# Fitting an antibody to a bacterial translational repressor

The starting design is an antibody Fv, a pair of heavy-chain and light-chain variable domains. It sits across a helix and neighboring loops of its target, the cytotoxic translational repressor of a toxin-antitoxin stability system from Desulfovibrionaceae. Every structure and binding effect described here is computed, not measured.

Target sequence: MTFSPKAKKQKTKLPARIAERLDALRIKIEATGPIQSNILHFGRLQGWPGETYHGHLNKGRPTYVVIWQVEKDSVQVVEVIYAGTHEKAPY

Starting design: VH: EVQLVQSGAEVKKPGSSVKVSCKASGYTFSSSTISWVRQAPGQGLEWMGEIIPFYGISYYAQKFQGRVTITADESTSTAYMELSSLRSEDTAVYYCAREIMEGDNLDYWGQGTLVTVSS VL: NFMLTQPHSVSESPGKTVTISCTRSSGSIGDNQVQWYQQRPGSAPTTVIYRNDERPSGVPDRFSGSIDSSSNSASLTISGLKTEDEADYYCQSASSGDEYLVFGGGTKLTVL

Predicted starting complex, target first:
């Protein structure tokens, strides 16, 4: 699993505890795949390319969210394309 | 149907450790956080820490940092709290409680475990 | 880290209304949800209000919660007091990022 160039930069700006949760999510996706129904507010983003999923990394404010996308026709290639506040999320 | 069942009461000497278990049932264990909260006799509720089983990450109140370890075993749906270097002021009822996924509410509590620290 | 301050005790007569305050020492009260718990002697706490003002199933509508940003506080209001409402009440909130929960010091409600 990879991070887009934008998401990699966004990760460096996350609070340390949120970045730790993002790293744990990466490990879970690598181990069990892109469907992580137990993450807070998990969902598939309708109208987005391919299989695009999102979830929340925390409950309070600011709320941090993550968006990850499965490469078309390859469930083994997963890329984080956003990691930042809910306010600035592209959905 | 959600239940949190804790291990039984313990009597400990100063300087020793205690490990309290909390077995969860009636829900998907990894989907919710487990907090540990203690209450000394006649006193208020004091949050000790939590484990987020989905992430495998524990957080501790500053007061207990270095003395408390909170773990979980997903195969048995059981959380554990271990408190070391016990003192008389650690005499309390220790609760585990489930935090719901969509809020900070501790919606189900275990029955409590009395830990008595005496010389 | 922050503290939640509650009055130590409040009392009121059956049928009347009582309000228990919960003041946050730093950060905004509105940044994290506030819960309220009732605890009777010898029992684990039970939730009476969550998400600032929502009641769990089975909690009477005479229990209500509110937030006041100007005083940086939350309030639990119990109208139509009954003797069974005599208990300890705790407010609770969380830190940013949901790493830490904080309880208020607790309020003993006496119904005279």

Residues are numbered sequentially along each chain, without an antibody numbering scheme. The heavy-chain CDR-H2 loop lays Phe54, Tyr55, Ile57 and Tyr59 along the target helix, which presents Arg17, Glu20, Arg21, Ala24, Leu25 and Lys28. CDR-H3 holds the target's Lys59 through a salt bridge and backbone hydrogen bonds, while light-chain CDR-L3 reaches target Arg17 and the loop from Lys59 to Arg61. Each trial edits the incumbent, the best design so far.

## 1. Heavy-chain Tyr55Phe

Does the heavy-chain Tyr55Phe variant lose affinity for the target? No, it is predicted to gain affinity, and it becomes the incumbent.

The tyrosine rests against target Arg21, Ala24 and Leu57. Phenylalanine keeps those neighbors and adds Ile39, suggesting that this largely nonpolar patch prefers a ring without a hydroxyl. The pose also shifts: heavy-chain Glu99 loses its salt bridge to target Lys59, which gains a hydrogen bond from heavy-chain Ser32 and contact with heavy-chain Met101.

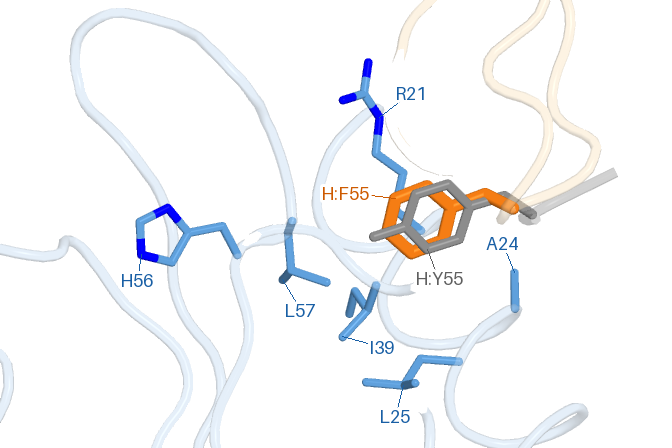
Heavy-chain Tyr55Phe, with the old side chain in gray, the new one in orange and target residues including Arg21, Ala24, Ile39 and Leu57 in blue. In every panel, a dashed line is a polar contact in that particular model; the description keeps to bonds found in a majority of the models.

## 2. Heavy-chain Ile52Leu

Does heavy-chain Ile52Leu bring about stronger binding than the incumbent's? No; predicted binding is about the same, so the edit is set aside.

Isoleucine only grazes target Arg21, whereas leucine, branching farther from the backbone, settles against it. Meanwhile heavy-chain Ser32 and Glu102 lose hydrogen bonds to target Lys59, which may cancel the benefit.

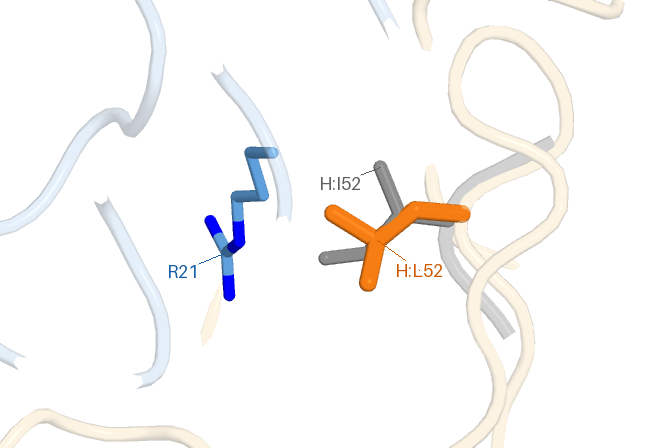
Heavy-chain Ile52Leu beside target Arg21.

## 3. Heavy-chain Phe54Arg and Met101Gly, light-chain Gln33Asp

Do heavy-chain Phe54Arg and Met101Gly, with light-chain Gln33Asp, leave binding intact? No, they severely impair predicted binding, and no reliable pose emerges.

In the incumbent, heavy-chain Phe54 nestles among target Leu25, Lys28, Asn38 and Ile39. Arginine would bring a positive charge to nonpolar side chains and a lysine. The other edits remove side chains that contact target Lys59 and Arg61, so the blame cannot be assigned to one change.

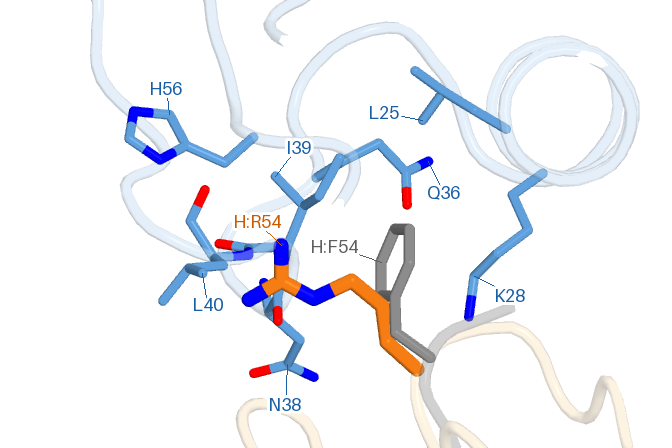
Heavy-chain Phe54Arg laid onto the incumbent's pose, near target Leu25, Lys28, Asn38 and Ile39.

## 4. Heavy-chain Phe54Met

Would heavy-chain Phe54Met alone tighten or loosen the grip on the target? Loosen it greatly, the prediction says.

Methionine is hydrophobic and similar in volume, yet the variant cannot be placed with confidence. The surface around target Leu25 and Ile39 seems to need more than greasiness, perhaps the flat, rigid face of a phenyl ring.

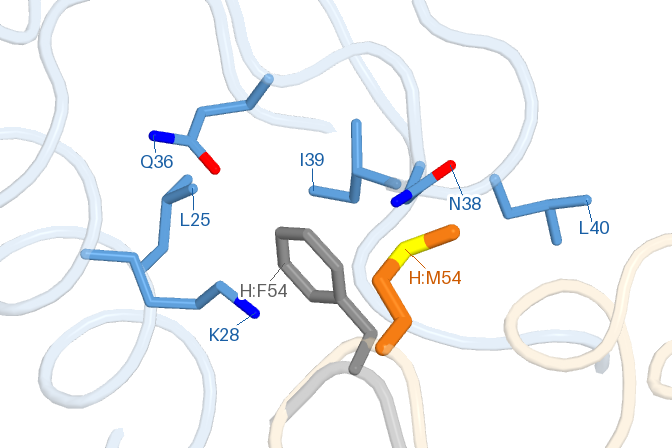
Heavy-chain Phe54Met superimposed on the incumbent's pose, with target Leu25, Lys28 and Ile39.

## 5. Edits in CDR-H2, CDR-L1 and CDR-L3

Does a variant with heavy-chain Phe54Ile and Ile57Phe plus light-chain Gln33Asp and Asp98Ser lose affinity? Yes, predicted affinity falls steeply.

The heavy-chain edits swap two side chains, taking the ring away from target Leu25 and putting one where isoleucine meets target Glu20 and Arg21. Both light-chain edits alter neighbors of target Arg61. Without a trustworthy pose, the missing ring is a likely cause but an unproven one.

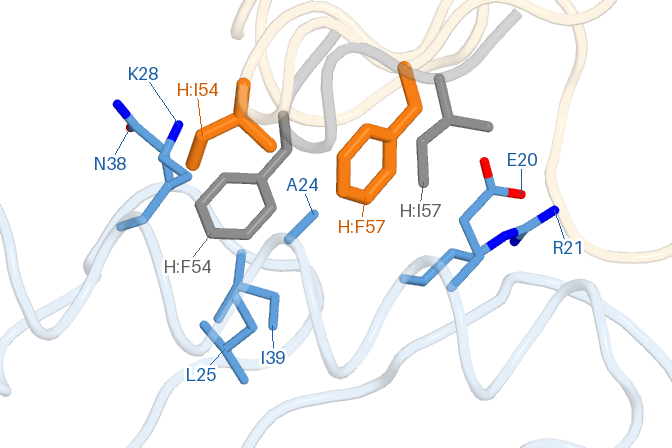
Heavy-chain Phe54Ile and Ile57Phe laid onto the incumbent's pose, along target Glu20, Arg21, Leu25 and Lys28.

## 6. Three glutamates and a tyrosine

Do heavy-chain Ser31Glu, Phe54Glu, Phe55Glu and Met101Tyr bring about stronger binding? No, modelled binding weakens drastically and the pose becomes uncertain.

Acids might seem a natural match for so basic a target. But these replace a serine lying against target Leu40 and two rings covering target Leu25, Ala24, Ile39 and Leu57. Burying carboxylates there probably costs more in lost hydration than nearby positive charges repay.

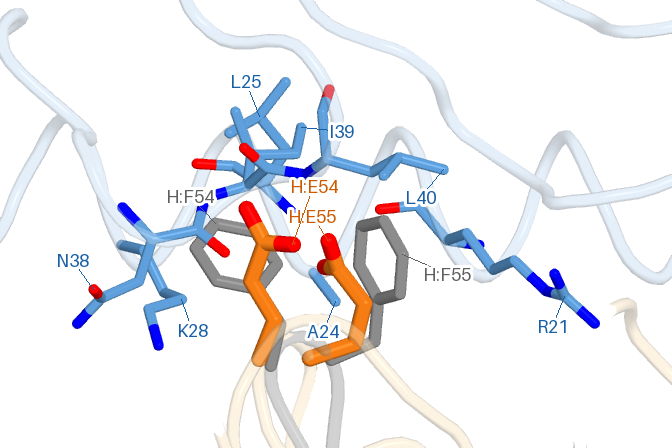
Heavy-chain Phe54Glu and Phe55Glu overlaid on the incumbent's pose, facing target Arg21, Ala24, Leu25 and Ile39.

## 7. Edits in CDR-H2 and CDR-L3

Does binding survive heavy-chain Phe54His, Phe55Leu and Tyr59Glu together with light-chain Glu99Asp? No, it is predicted to suffer badly, with no dependable pose.

In the heavy chain, histidine offers a smaller, more polar ring, leucine offers none, and glutamate replaces a tyrosine that touches target Arg17 and hydrogen-bonds to Arg21. The light-chain edit shortens another neighbor of Arg17. Any of these could contribute.

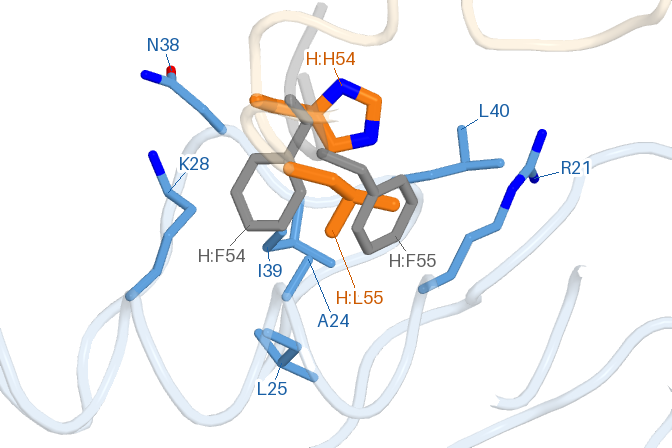
Heavy-chain Phe54His and Phe55Leu with target Arg21, Ala24, Leu25 and Ile39.

## 8. Heavy-chain Tyr59Ser

Would heavy-chain Tyr59Ser tighten or loosen the grip? Loosen it, by a large predicted margin.

Tyrosine spans two target arginines a helical turn apart, leaning on Arg17 and hydrogen-bonding to Arg21. Serine keeps a hydroxyl but is presumably too short to do either job, and the variant finds no convincing placement.

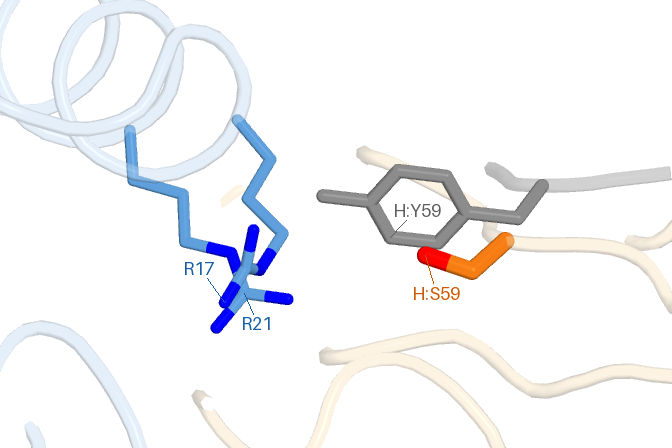
Heavy-chain Tyr59Ser beside target Arg17 and Arg21.

## 9. Heavy-chain Phe54Asn

Does the heavy-chain Phe54Asn variant lose affinity? Yes, much of the computed affinity is lost, along with any clear pose.

Phenylalanine's hydrogen bond to target Lys28 comes from its backbone, so asparagine could in principle keep it. The loss therefore points to the side chain, where a small amide is likely poor cover for target Leu25 and Ile39.

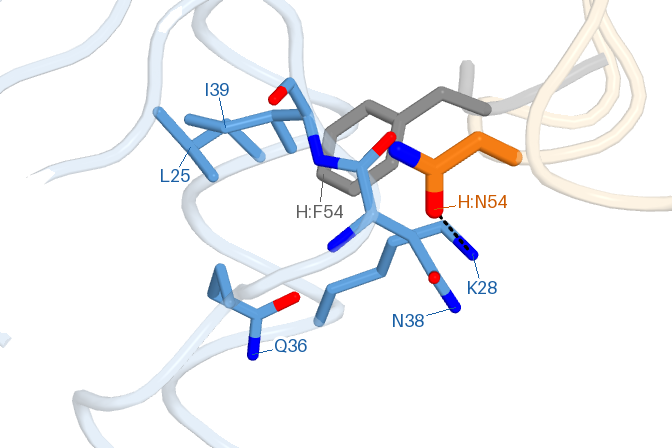
Heavy-chain Phe54Asn among target Leu25, Lys28, Gln36, Asn38 and Ile39.

## 10. Heavy-chain Ser31Thr, Ile52Leu and Phe54Ser

Do heavy-chain Ser31Thr, Ile52Leu and Phe54Ser strengthen binding? No, it is predicted to be far weaker, with the pose unresolved.

Ile52Leu is neutral alone, and Ser31Thr adds just a methyl group near target Leu40. Removing the ring beside target Leu25 is the likeliest cause, although this trial does not isolate it.

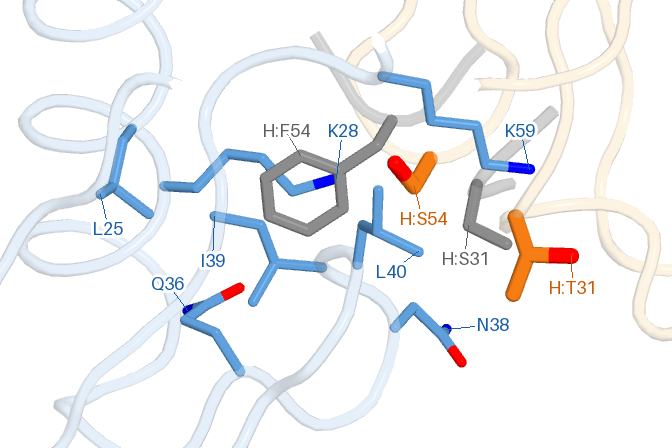
Heavy-chain Phe54Ser and Ser31Thr laid onto the incumbent's pose, near target Leu25, Ile39, Leu40 and Lys59.

## 11. Edits across the heavy-chain CDRs

Do heavy-chain Ser32Thr, Phe54Trp, Phe55Glu and Glu102Arg leave binding intact? No, modelled binding is heavily impaired, and no credible pose remains.

Tryptophan is aromatic but may be too bulky, and glutamate puts charge by target Ala24 and Leu57. Heavy-chain Glu102 forms a salt bridge with target Arg21 in the incumbent, so arginine there could turn attraction into repulsion.

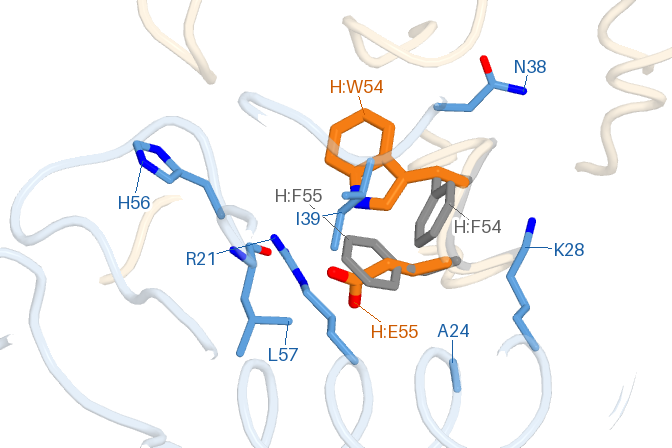
Heavy-chain Phe54Trp and Phe55Glu superimposed on the incumbent's pose, with target Arg21, Ala24, Lys28 and Leu57.

## 12. Edits in CDR-H1 and CDR-H2

Would heavy-chain Thr28Asn, Ser32Tyr, Phe54Ile and Phe55Ser tighten or loosen the grip? They are expected to loosen it.

The antibody adopts a different pose. Heavy-chain Ile54 meets only target Ala24 and Lys28, and heavy-chain Ser55 only Ala24, so neither covers Leu25, Ile39 or Leu57. The new asparagine and tyrosine find no lasting partner, and the hydrogen bond from heavy-chain Ser32 to target Lys59 is gone. This thinner interface plausibly explains the decline.

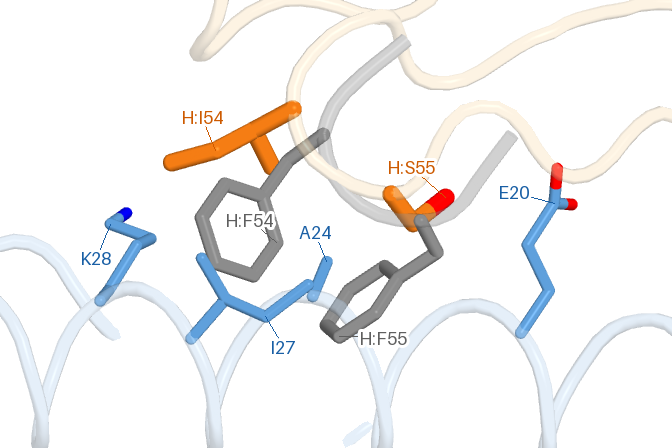
Heavy-chain Phe54Ile and Phe55Ser, with the incumbent laid onto the variant's pose, beside target Glu20, Ala24, Ile27 and Lys28.

## 13. Heavy-chain Ile52Leu with three light-chain edits

Does combining heavy-chain Ile52Leu with light-chain Gln33Asp, Gly97Thr and Tyr100Asp cost affinity? No, predicted affinity rises, and all four edits enter the incumbent.

Light-chain Tyr100 has no steady partner in the previous incumbent, whereas aspartate forms a salt bridge with target Arg17. Light-chain Thr97 trades glycine's backbone hydrogen bond to Arg17 for a brush with target Arg61 and Pro62, and light-chain Asp33 lets go of Arg61. The pose shifts, with heavy-chain Leu52 resting on target Arg21 and heavy-chain Glu99 regaining its salt bridge to Lys59, though heavy-chain Glu74 loses one to Lys28. The new charge pair at Arg17 is an appealing explanation, but the gain belongs to the set.

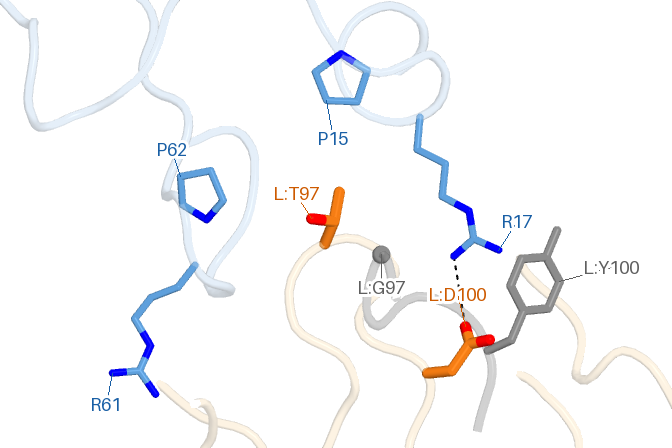
Light-chain Gly97Thr and Tyr100Asp with target Pro15, Arg17, Arg61 and Pro62.

## 14. Heavy-chain Leu52Trp, Phe54Leu and Tyr59Leu

Do heavy-chain Leu52Trp, Phe54Leu and Tyr59Leu give stronger binding than the new incumbent's? No, computed binding weakens sharply, leaving no reliable pose.

Leucine replaces both rings that single edits have shown to be sensitive, and it cannot supply tyrosine's hydrogen bond to target Arg21. Tryptophan may also crowd that arginine.

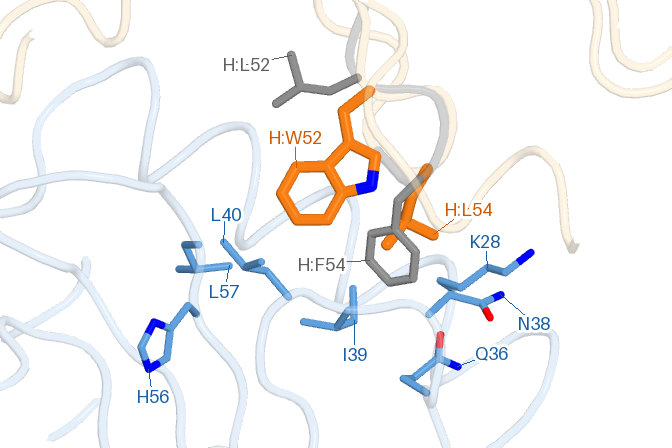
Heavy-chain Phe54Leu and Leu52Trp with target Lys28, Asn38, Ile39 and Leu57.

## 15. Heavy-chain Ser30Asp, Pro53Val and Met101Pro

Do heavy-chain Ser30Asp, Pro53Val and Met101Pro leave binding intact? Yes, and they are predicted to improve it, so all three are kept.

Aspartate gives up serine's hydrogen bond to target Asn38, and position 53 makes no steady target contact before or after. Where methionine presses on target Leu40, proline only skims Leu40 and Lys59. Heavy-chain Ser31 gains contact with Asn38, while light-chain Gly30 and Asp31 lose backbone hydrogen bonds to target Arg61. These contacts do not explain the gain. Removing one proline and adding another may change which shapes the loops prefer.

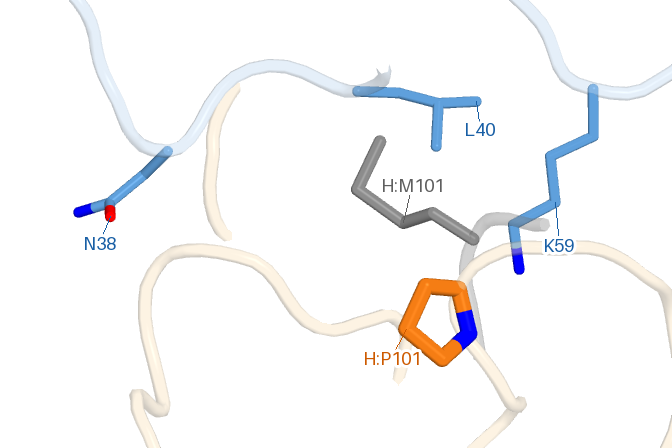
Heavy-chain Met101Pro near target Asn38, Leu40 and Lys59.

## What this target wants

The best design is that of trial 15, predicted to bind far better than the start and with a confidently modelled interface. It carries heavy-chain Ser30Asp, Ile52Leu, Pro53Val, Tyr55Phe and Met101Pro, and light-chain Gln33Asp, Gly97Thr and Tyr100Asp.

Final design: VH: EVQLVQSGAEVKKPGSSVKVSCKASGYTFDSSTISWVRQAPGQGLEWMGEILVFFGISYYAQKFQGRVTITADESTSTAYMELSSLRSEDTAVYYCAREIPEGDNLDYWGQGTLVTVSS VL: NFMLTQPHSVSESPGKTVTISCTRSSGSIGDNDVQWYQQRPGSAPTTVIYRNDERPSGVPDRFSGSIDSSSNSASLTISGLKTEDEADYYCQSASSTDEDLVFGGGTKLTVL

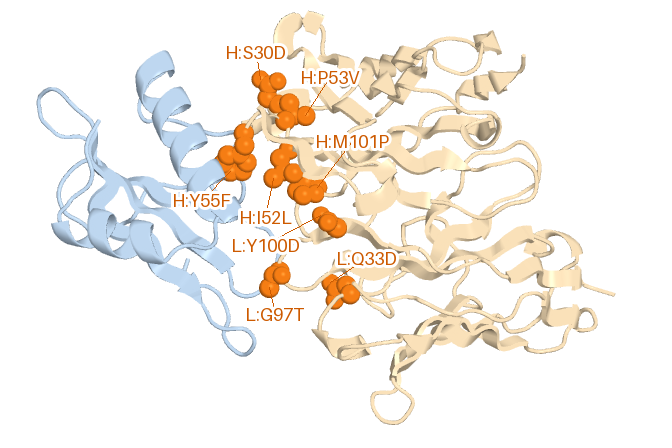
The final complex, with the target in pale blue, the binder in pale orange and side chains that differ from the start as orange spheres.

The predictions favor an aromatic core in the heavy chain: Phe54 against target Leu25, Lys28 and Ile39, Phe55 over Ala24, Ile39 and Leu57, and Tyr59 spanning Arg17 and Arg21. Aliphatic side chains at heavy-chain 52 and 57 flank Arg21.

Around that core, they favor acids and backbone hydrogen bonds facing the target's basic residues. Light-chain Asp98 and Asp100 pair with Arg17, while heavy-chain Glu99 and the backbone of heavy-chain Ile100 and Gly103 hold Lys59.

They argue against replacing heavy-chain Phe54, even with another hydrophobic residue, or shortening heavy-chain Tyr59. Polar or charged groups at heavy-chain 55 also look unfavorable, though only tyrosine is compared in isolation. Negative charge appears useful where it can meet an arginine or lysine, and best kept off the nonpolar patch.